# An antibody Fv against an actinomycete cysteine methyltransferase

An arginine stood at the end of a short proline-alanine-glycine run in the target, a cysteine methyltransferase from Actinomycetes, offering an antibody both a positive charge and a long aliphatic stem.

Target sequence: MFDAVERIPAGRVSTYGAVGRLVGVGPRRVARALSRGGAAVPWYRVVRADGTAAEPVRARQLELLAGEGVPVRGSRVDLAAVGWP

Starting Fv: VH: EVQLQESGPSLVKPSQTLSLTCSVTGDSIRNGASSWIRKFPGNKLEYMGYIDIRGSTNYHPSLKSRISITRDTSKNQYYLQLNSVTTEDTATYYCARAVVFYWGQGTSVTVSS VL: DIVLTQSPATLSVTPGDSVSLSCRASQSIRSNLHWYQQKSHESPRLLIKYASTLESGIPSRFSGSGSGTDFTLSINSVETEDFGMYFCQQNYQRPITFGGGTKLEIK

Folding the sequences together gives this model.
């Protein structure tokens, strides 16, 4: 799971569901793994399916994504533009 | 306003290491990805790699064996080292932010005996 | 690697002309294509991001279109300050690559 998240390029964004499909687990299991041990990987490049950042880190996550050139509108990432894979 | 300024030698001898510094003002390098890009004679651009907010790097595969990108967050600077240079490394070197979107002034480097 | 092919290599025009610059990708990159301008002795400046989004501060005479493999940068009524090099760039997959450039020059 962490290896798949590490492969997300800077400037691109994945979802918990998309990461889960790559590694054969559900989105809640991905979210739990990242919340518990994700600090060493680019956890901020993973958002919810609707493009929103997970609380409580929403403001910081969106700031980091903007610092990688990711378009953010209304606190949502434009997954059509930057969705990975 | 964010500003990027490259600095380092303009002439490097073959087989030596090219070392460049990017000084960033107006924003912290902790807030986004920091990159090096070069432009060869003849207008060919090559994305060399980045260092992200975690300090994790990603390099162009053709450079992976001889490139190093590092940073000093206390100085708000990041660095390029390119080992074992040849005349083919003669280029203008740019630092860039937001991965690739916002470019510094550029510094011309010639590799020659 | 994803190859971006820009055409024409050089485009000679008179101020006031409208022009289109082409960028073709070797495979679909959806809309993950960006356009830059570089004038003589200057650094590249971002014009268009994600195929069609005009960067803040860029004149509205610049526009971008396309998706998949075929992309166009359009300049409506070229002004004298527009002469220089234009590059396209993708971040759809690693490594990030650039097109070979189009030189826009005065006729």
């Amino acid at each position: 799971m962490f290896d798949a998240v590490e492969r997300i390029p800077a400037g691109r964004v994945s979802t918990y569901g998309a990461v889960g499909r790559l590694v054969g687990v559900g989105p809640r299991r991905v979210a739990r793994a990242l919340s518990r041990g994700g600090a060493a990987v680019p956890w901020y490049r993973v958002v919810r399916a609707d493009g929103t950042a997970a609380e409580p880190v929403r403001a910081r996550q969106l700031e980091l994504l903007a610092g990688e050139g990711v378009p953010v509108r209304g606190s949502r990432v434009d997954l059509a533009a930057v969705g990975w894979p | 306003e964010v500003q990027l300024q490259e600095s380092g030698p303009s002439l490097v001898k073959p087989s030596q290491t090219l070392s460049l510094t990017c000084s960033v003002t107006g924003d912290s390098i902790r807030n986004g990805a920091s990159s090096w890009i070069r432009k060869f004679p003849g207008n060919k651009l090559e994305y060399m790699g980045y260092i992200d907010i975690r300090g994790s790097t990603n390099y162009h595969p053709s450079l992976k064996s001889r490139i190093s990108i590092t940073r000093d967050t206390s100085k708000n600077q990041y660095y390029l080292q390119l080992n074992s240079v040849t005349t083919e490394d003669t280029a203008t070197y740019y630092c860039a932010r937001a991965v690739v979107f916002y470019w510094g002034q550029g510094t011309s480097v010639t590799v020659s005996s | 690697d994803i190859v971006l092919t820009q055409s024409p290599a050089t485009l000679s025009v008179t101020p006031g002309d409208s022009v289109s610059l082409s960028c073709r990708a070797s495979q679909s990159i959806r809309s993950n294509l960006h356009w830059y301008q570089q004038k003589s002795h200057e650094s590249p400046r971002l014009l268009i991001k994600y195929a069609s989004t005009l960067e803040s501060g860029i004149p509205s005479r610049f526009s971008g279109s396309g998706s998949g493999t075929d992309f166009t940068l359009s300049i409506n009524s070229v002004e004298t300050e527009d002469f220089g090099m234009y590059f396209c760039q993708q971040n759809y997959q690693r490594p990030i690559t650039f097109g070979g450039g189009t030189k826009l020059e005065i006729k």

Numbering is sequential along each chain, not by an antibody scheme. All structures and outcomes were computed by prediction, and none was measured in an assay. Each round was built on and compared with the template, the best design so far.

## Round 1: heavy-chain Y50F and light-chain Y92D

Heavy-chain Y50 lay against target A10 and hydrogen-bonded to its backbone, while the light-chain Y92 backbone bonded to target R12. The variant was predicted to bind far less tightly. No reliable pose emerged, so the lost hydroxyl and the lost ring could not be judged separately.

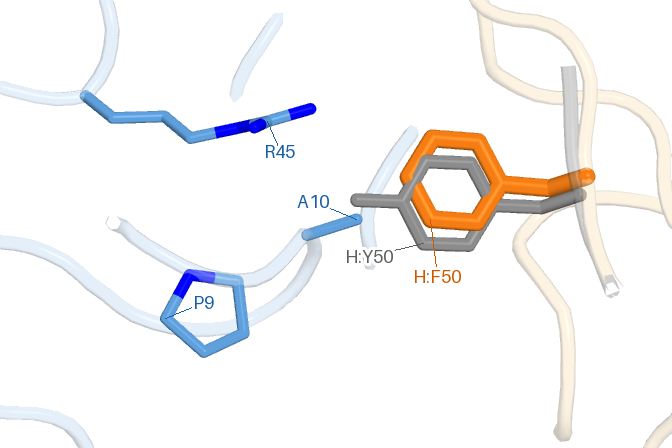
Heavy-chain Y50F overlaid on the earlier pose near target P9, A10 and R45, with the old side chain gray, the new one orange and target residues blue. Only one of the repeated predictions is pictured each time, with dashes for its possible hydrogen bonds; the text follows the consensus of the predictions, so the two can differ.

## Round 2: heavy-chain N31R/A33L/A98K

N31 hydrogen-bonded to target R60. A33 paired backbones with target G67 and touched E68, and A98 grazed G67 to G69. Predicted binding increased, and this became the template.

R31 met target E63, L33 kept alanine's contacts, and K98 reached target G69. Light-chain R94 gained bonds to the target's E6 and I8 backbone, while heavy-chain Y50 lost its bond to A10. Longer, partly cationic side chains may have suited this acidic stretch.

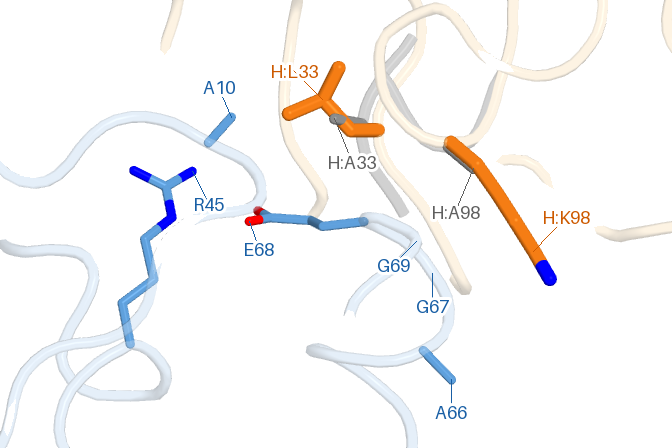
Heavy-chain A33L/A98K beside target G67, E68 and G69.

## Round 3: light-chain N32S/Y92H

N32 brushed target R12 and A81, while Y92 rested against R12 and bonded to it through its backbone. Modelled binding suffered badly. S32 touched R12 and H92 hydrogen-bonded to it, but tyrosine's packing vanished, as did the backbone bond from heavy-chain L33 to target G67. The new contacts were perhaps poor compensation.

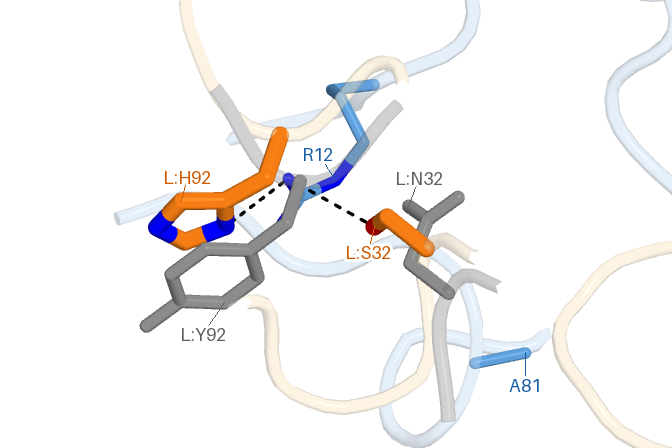
Light-chain N32S/Y92H with target R12 and A81.

## Round 4: heavy-chain R54Y and light-chain R30F

R54 bonded to the target's A40 backbone and lay along V41, P42 and Y44. R30, though near target R12's like charge, bonded to the G83 and P85 backbone. Predicted affinity fell steeply, and the complex could not be placed reliably. Aromatic rings probably could not replace arginine's hydrogen bonding.

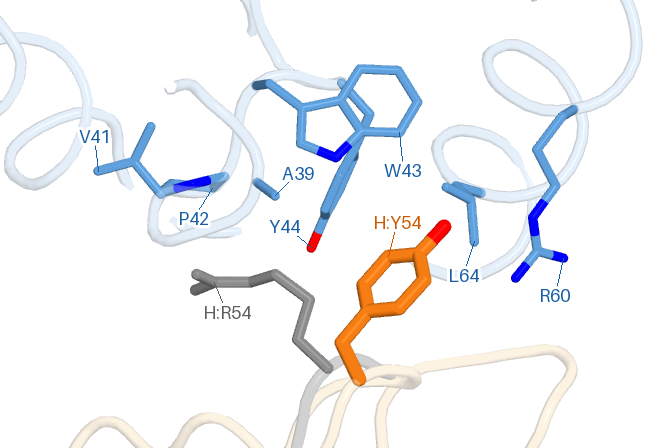
Heavy-chain R54Y overlaid on the earlier pose near target V41, P42 and Y44.

## Round 5: heavy-chain R31P and light-chain Y92E

R31 contacted target E63, and Y92 lay on target R12. Computed binding was far worse. P31 still touched E63, and E92 kept the backbone bond to R12 and added a salt bridge. However, the ring's packing was gone, along with the bond from heavy-chain L33 to target G67, and charge pairing apparently could not compensate.

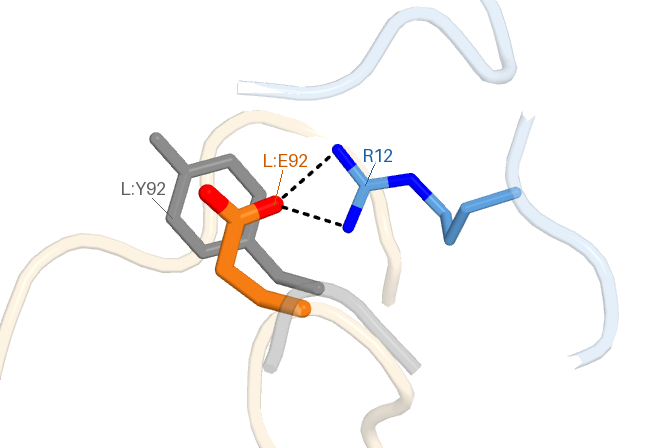
Light-chain Y92E beside target R12.

## Round 6: heavy-chain Y50D and light-chain Y92L

These tyrosines covered target A10 and R12, respectively. The complex was predicted to be far weaker and had no dependable geometry. Losing both broad rings was a plausible cause.

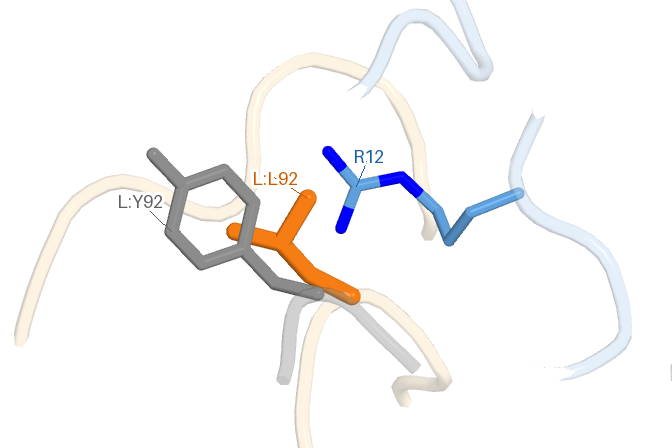
Light-chain Y92L beside target R12.

## Round 7: heavy-chain G32H/V99L

G32 skimmed target G67, and V99 touched target A10 and E68. Predicted binding increased, and both changes entered the template. H32 settled against G67 and L99 kept only the A10 contact, while heavy-chain K98 left target G69. Added bulk may have fitted more snugly against the target's small residues.

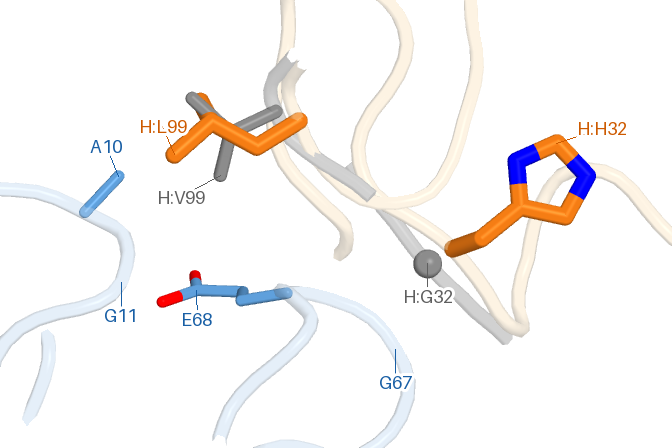
Heavy-chain G32H/V99L with target A10, G67 and E68.

## Round 8: heavy-chain H32G/D52E

H32 rested on target G67, and D52 formed a salt bridge with target R45 near the like-charged E68. Modelled binding suffered. E52 kept both relationships and added a hydrogen bond to target Y44, and heavy-chain R54 paired with target E6. G32 scarcely reached G67, a loss that may have outweighed those gains.

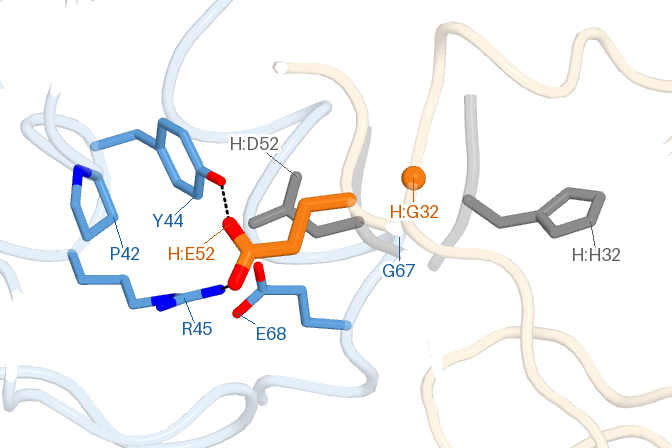
Heavy-chain H32G/D52E with target Y44, R45, G67 and E68.

## Round 9: light-chain N32D/Y92W/R94I

N32 grazed target R12 and A81, and Y92 lay on R12. R94 touched target P9 and bonded to the I8 backbone, near R45's like charge. Predicted affinity dropped sharply.

D32 remained peripheral and W92 preserved tyrosine's contacts, but I94 kept only P9. Light-chain R30 also lost its bonds to target G83 and P85. These missing backbone bonds probably mattered more than the relief of charge repulsion.

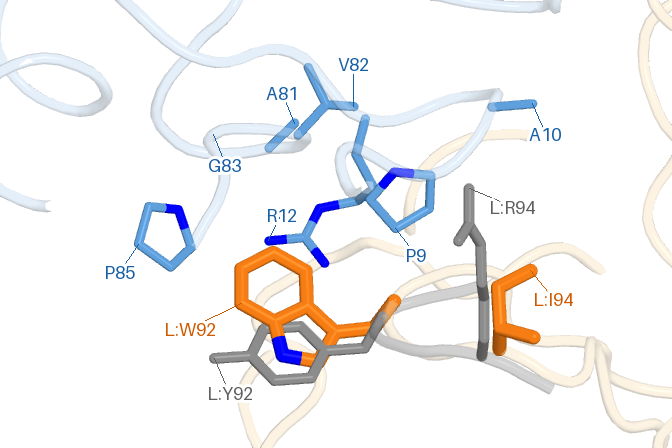
Light-chain Y92W/R94I with target P9, R12, G83 and P85.

## Round 10: heavy-chain Y50K and light-chain N32F

Y50 covered target A10, while N32 sat at the fringe of target R12 and A81. Computed binding was much worse, with no trustworthy pose. Lysine near target R45 or crowding by phenylalanine could have been responsible, but no contacts were available to decide.

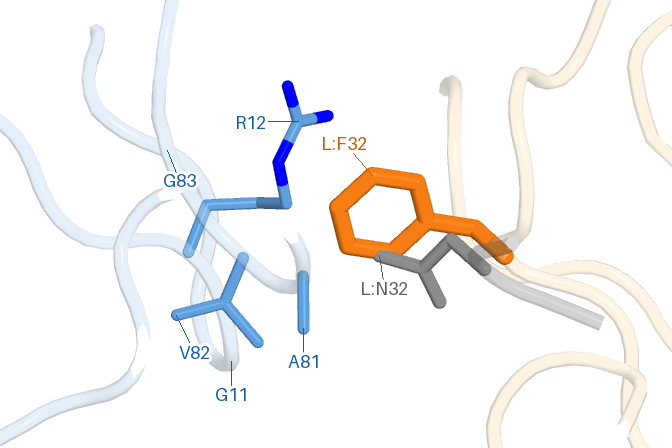
Light-chain N32F near target R12, A81 and V82.

## Round 11: heavy-chain I53A/L99N and light-chain Q93K

I53 nestled against target Y44 and L64, L99 touched target A10, and Q93 brushed target R12. The variant was predicted to bind far less tightly. Its placement was too uncertain to separate lost nonpolar contact from a new positive charge near R12.

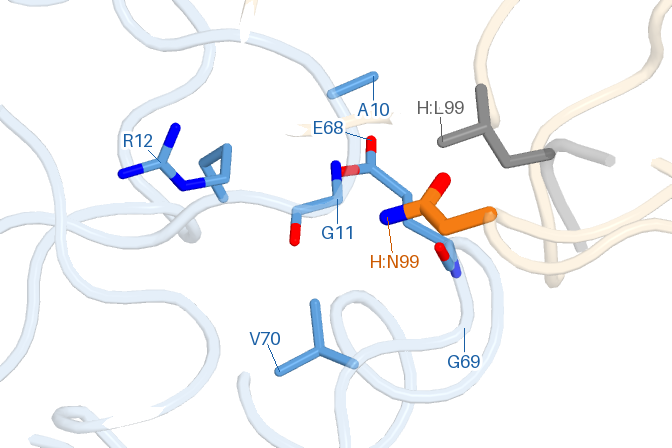
Heavy-chain L99N overlaid on the earlier pose near target A10, G11 and E68.

## Round 12: light-chain N32Q/Y50F/N91R

N32 grazed target R12 and A81, and N91 bonded to the target's A10 backbone. Y50 bonded to the target's G69 backbone and covered P71, A81 and V82. Predicted binding decreased.

Q32 touched R12 and bonded to A81, and R91 traded A10 for the G11, E68 and G69 backbone. F50 kept its packing but lost its hydrogen bond, and light-chain R94 left target P9. The original bonds may have been better placed than the new ones.

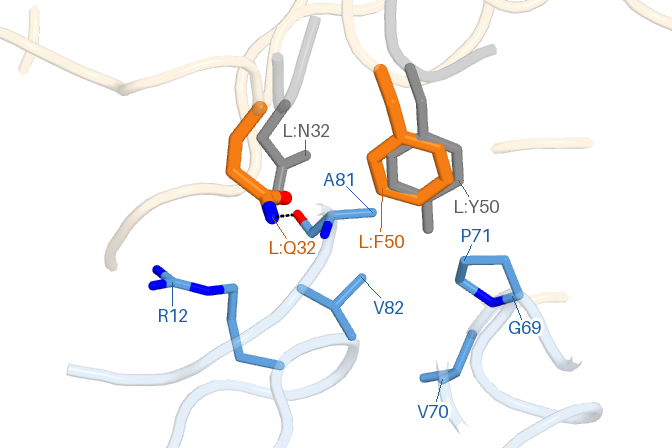
Light-chain N32Q/Y50F with target R12, G69, P71 and A81.

## Round 13: heavy-chain L99Q and light-chain N32V

L99 touched target A10, and N32 lay just within reach of target R12 and A81. Modelled binding suffered. Q99 kept the A10 contact and bonded to its backbone. V32 moved against R12 while light-chain Y92 lost its packing there, possibly an unfavorable exchange.

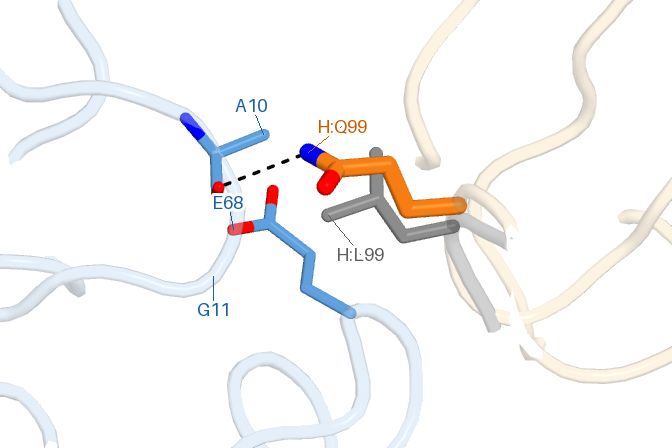
Heavy-chain L99Q with target A10, G11 and E68.

## Round 14: heavy-chain I53G/K98N

I53 lay against target Y44 and L64, and K98 against target G67. Predicted affinity rose, making this the template.

N98 kept G67 and bonded to the target's A66 backbone, while the backbones of heavy-chain G53 and R30 bonded to target R60. Heavy-chain D52 lost its salt bridge to target R45, which heavy-chain Y50 now hydrogen-bonded. Removing isoleucine may have let the loop settle closer, with heavy-chain R54 taking over the L64 contact.

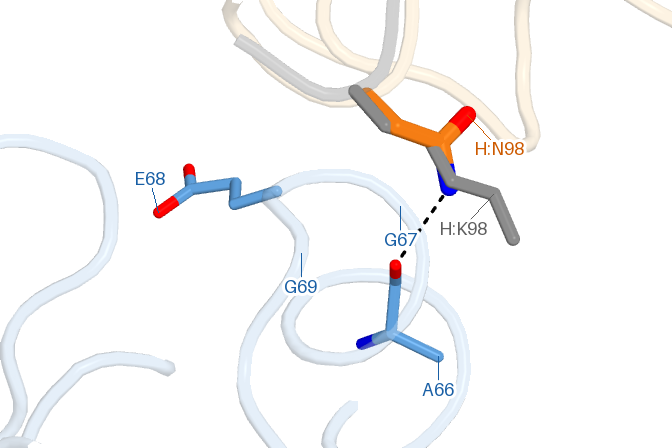
Heavy-chain K98N with target A66, G67 and E68.

## Round 15: heavy-chain R54I/N98L

R54 now bonded to the target's A39 and V41 backbone and lay on Y44 and L64. N98 bonded to target A66 and touched G67. Computed binding was far worse, and no credible pose remained. Neither replacement side chain could form hydrogen bonds, a likely reason.

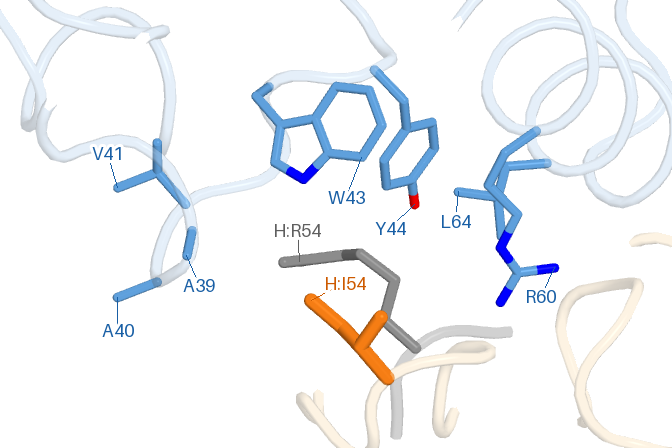
Heavy-chain R54I overlaid on the earlier pose near target A39, V41, Y44 and L64.

## Round 16: heavy-chain R31Y/D52L

R31 formed a salt bridge with target E63, and D52 hydrogen-bonded to target Y44 near E68. The complex was predicted to be much weaker and could not be positioned with confidence. Losing these polar partnerships probably cost more than removing an acid near E68 saved.

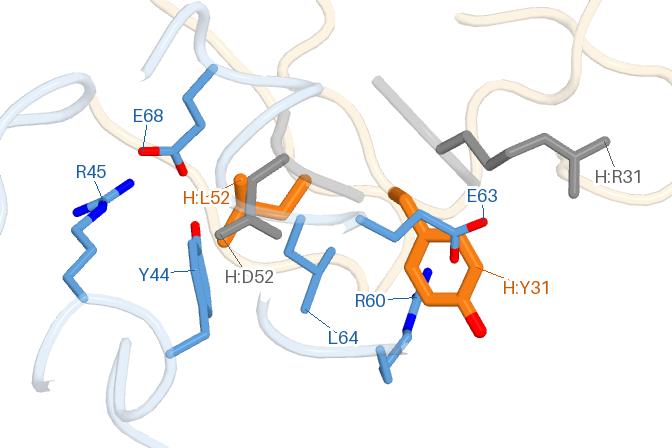
Heavy-chain R31Y/D52L overlaid on the earlier pose near target Y44, E63 and E68.

## Round 17: heavy-chain R30I/R54L/L99Q

The R30 backbone bonded to target R60, R54 bridged target A39, V41, Y44 and L64, and L99 touched target A10. Predicted binding decreased greatly, without a dependable pose. Every replacement of R54 had accompanied such a collapse, which implicated that arginine, although it was never changed alone.

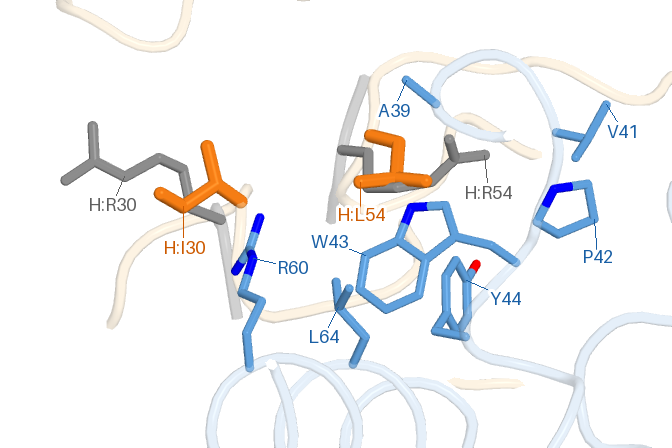
Heavy-chain R30I/R54L near target V41, Y44, R60 and L64.

## The resulting design

The round 14 design was the best overall, with a confidently modelled interface and far better predicted binding than the start. It carried heavy-chain N31R/G32H/A33L/I53G/A98N/V99L and an unchanged light chain.

Final Fv: VH: EVQLQESGPSLVKPSQTLSLTCSVTGDSIRRHLSSWIRKFPGNKLEYMGYIDGRGSTNYHPSLKSRISITRDTSKNQYYLQLNSVTTEDTATYYCARNLVFYWGQGTSVTVSS VL: DIVLTQSPATLSVTPGDSVSLSCRASQSIRSNLHWYQQKSHESPRLLIKYASTLESGIPSRFSGSGSGTDFTLSINSVETEDFGMYFCQQNYQRPITFGGGTKLEIK

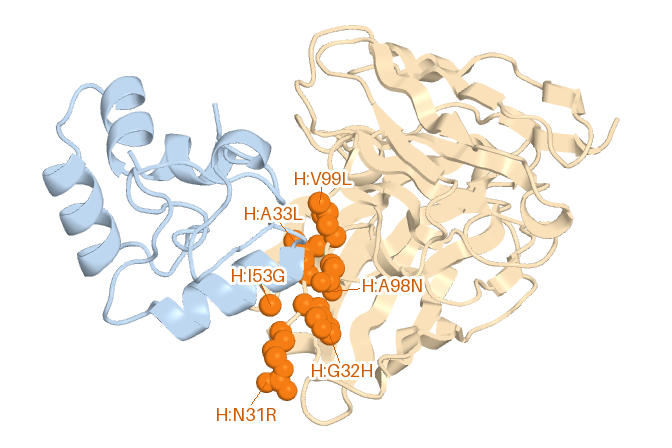
The whole final complex, with the target pale blue, the binder pale orange and side chains that differ from the start as orange spheres.

## What the predictions favor

Because changes always came in groups, these preferences are inferences. On the heavy chain, the predictions favored R54 reaching the target's A39 and V41 backbone beside a small G53, with R31 facing E63 and D52 bonding to Y44. Along target A66 to E68 they favored H32, L33 and a hydrogen-bonding N98, and over target A10, Y50 and a nonpolar L99.

On the light chain, they favored Y92 against target R12, Y50 over P71 and V82, and N91, R30 and R94 bonding to exposed target backbone. They disfavored replacing the interface tyrosines, altering light-chain N32, or trading backbone-binding arginines for hydrophobic residues, even where a new salt bridge or relief from a like charge looked attractive.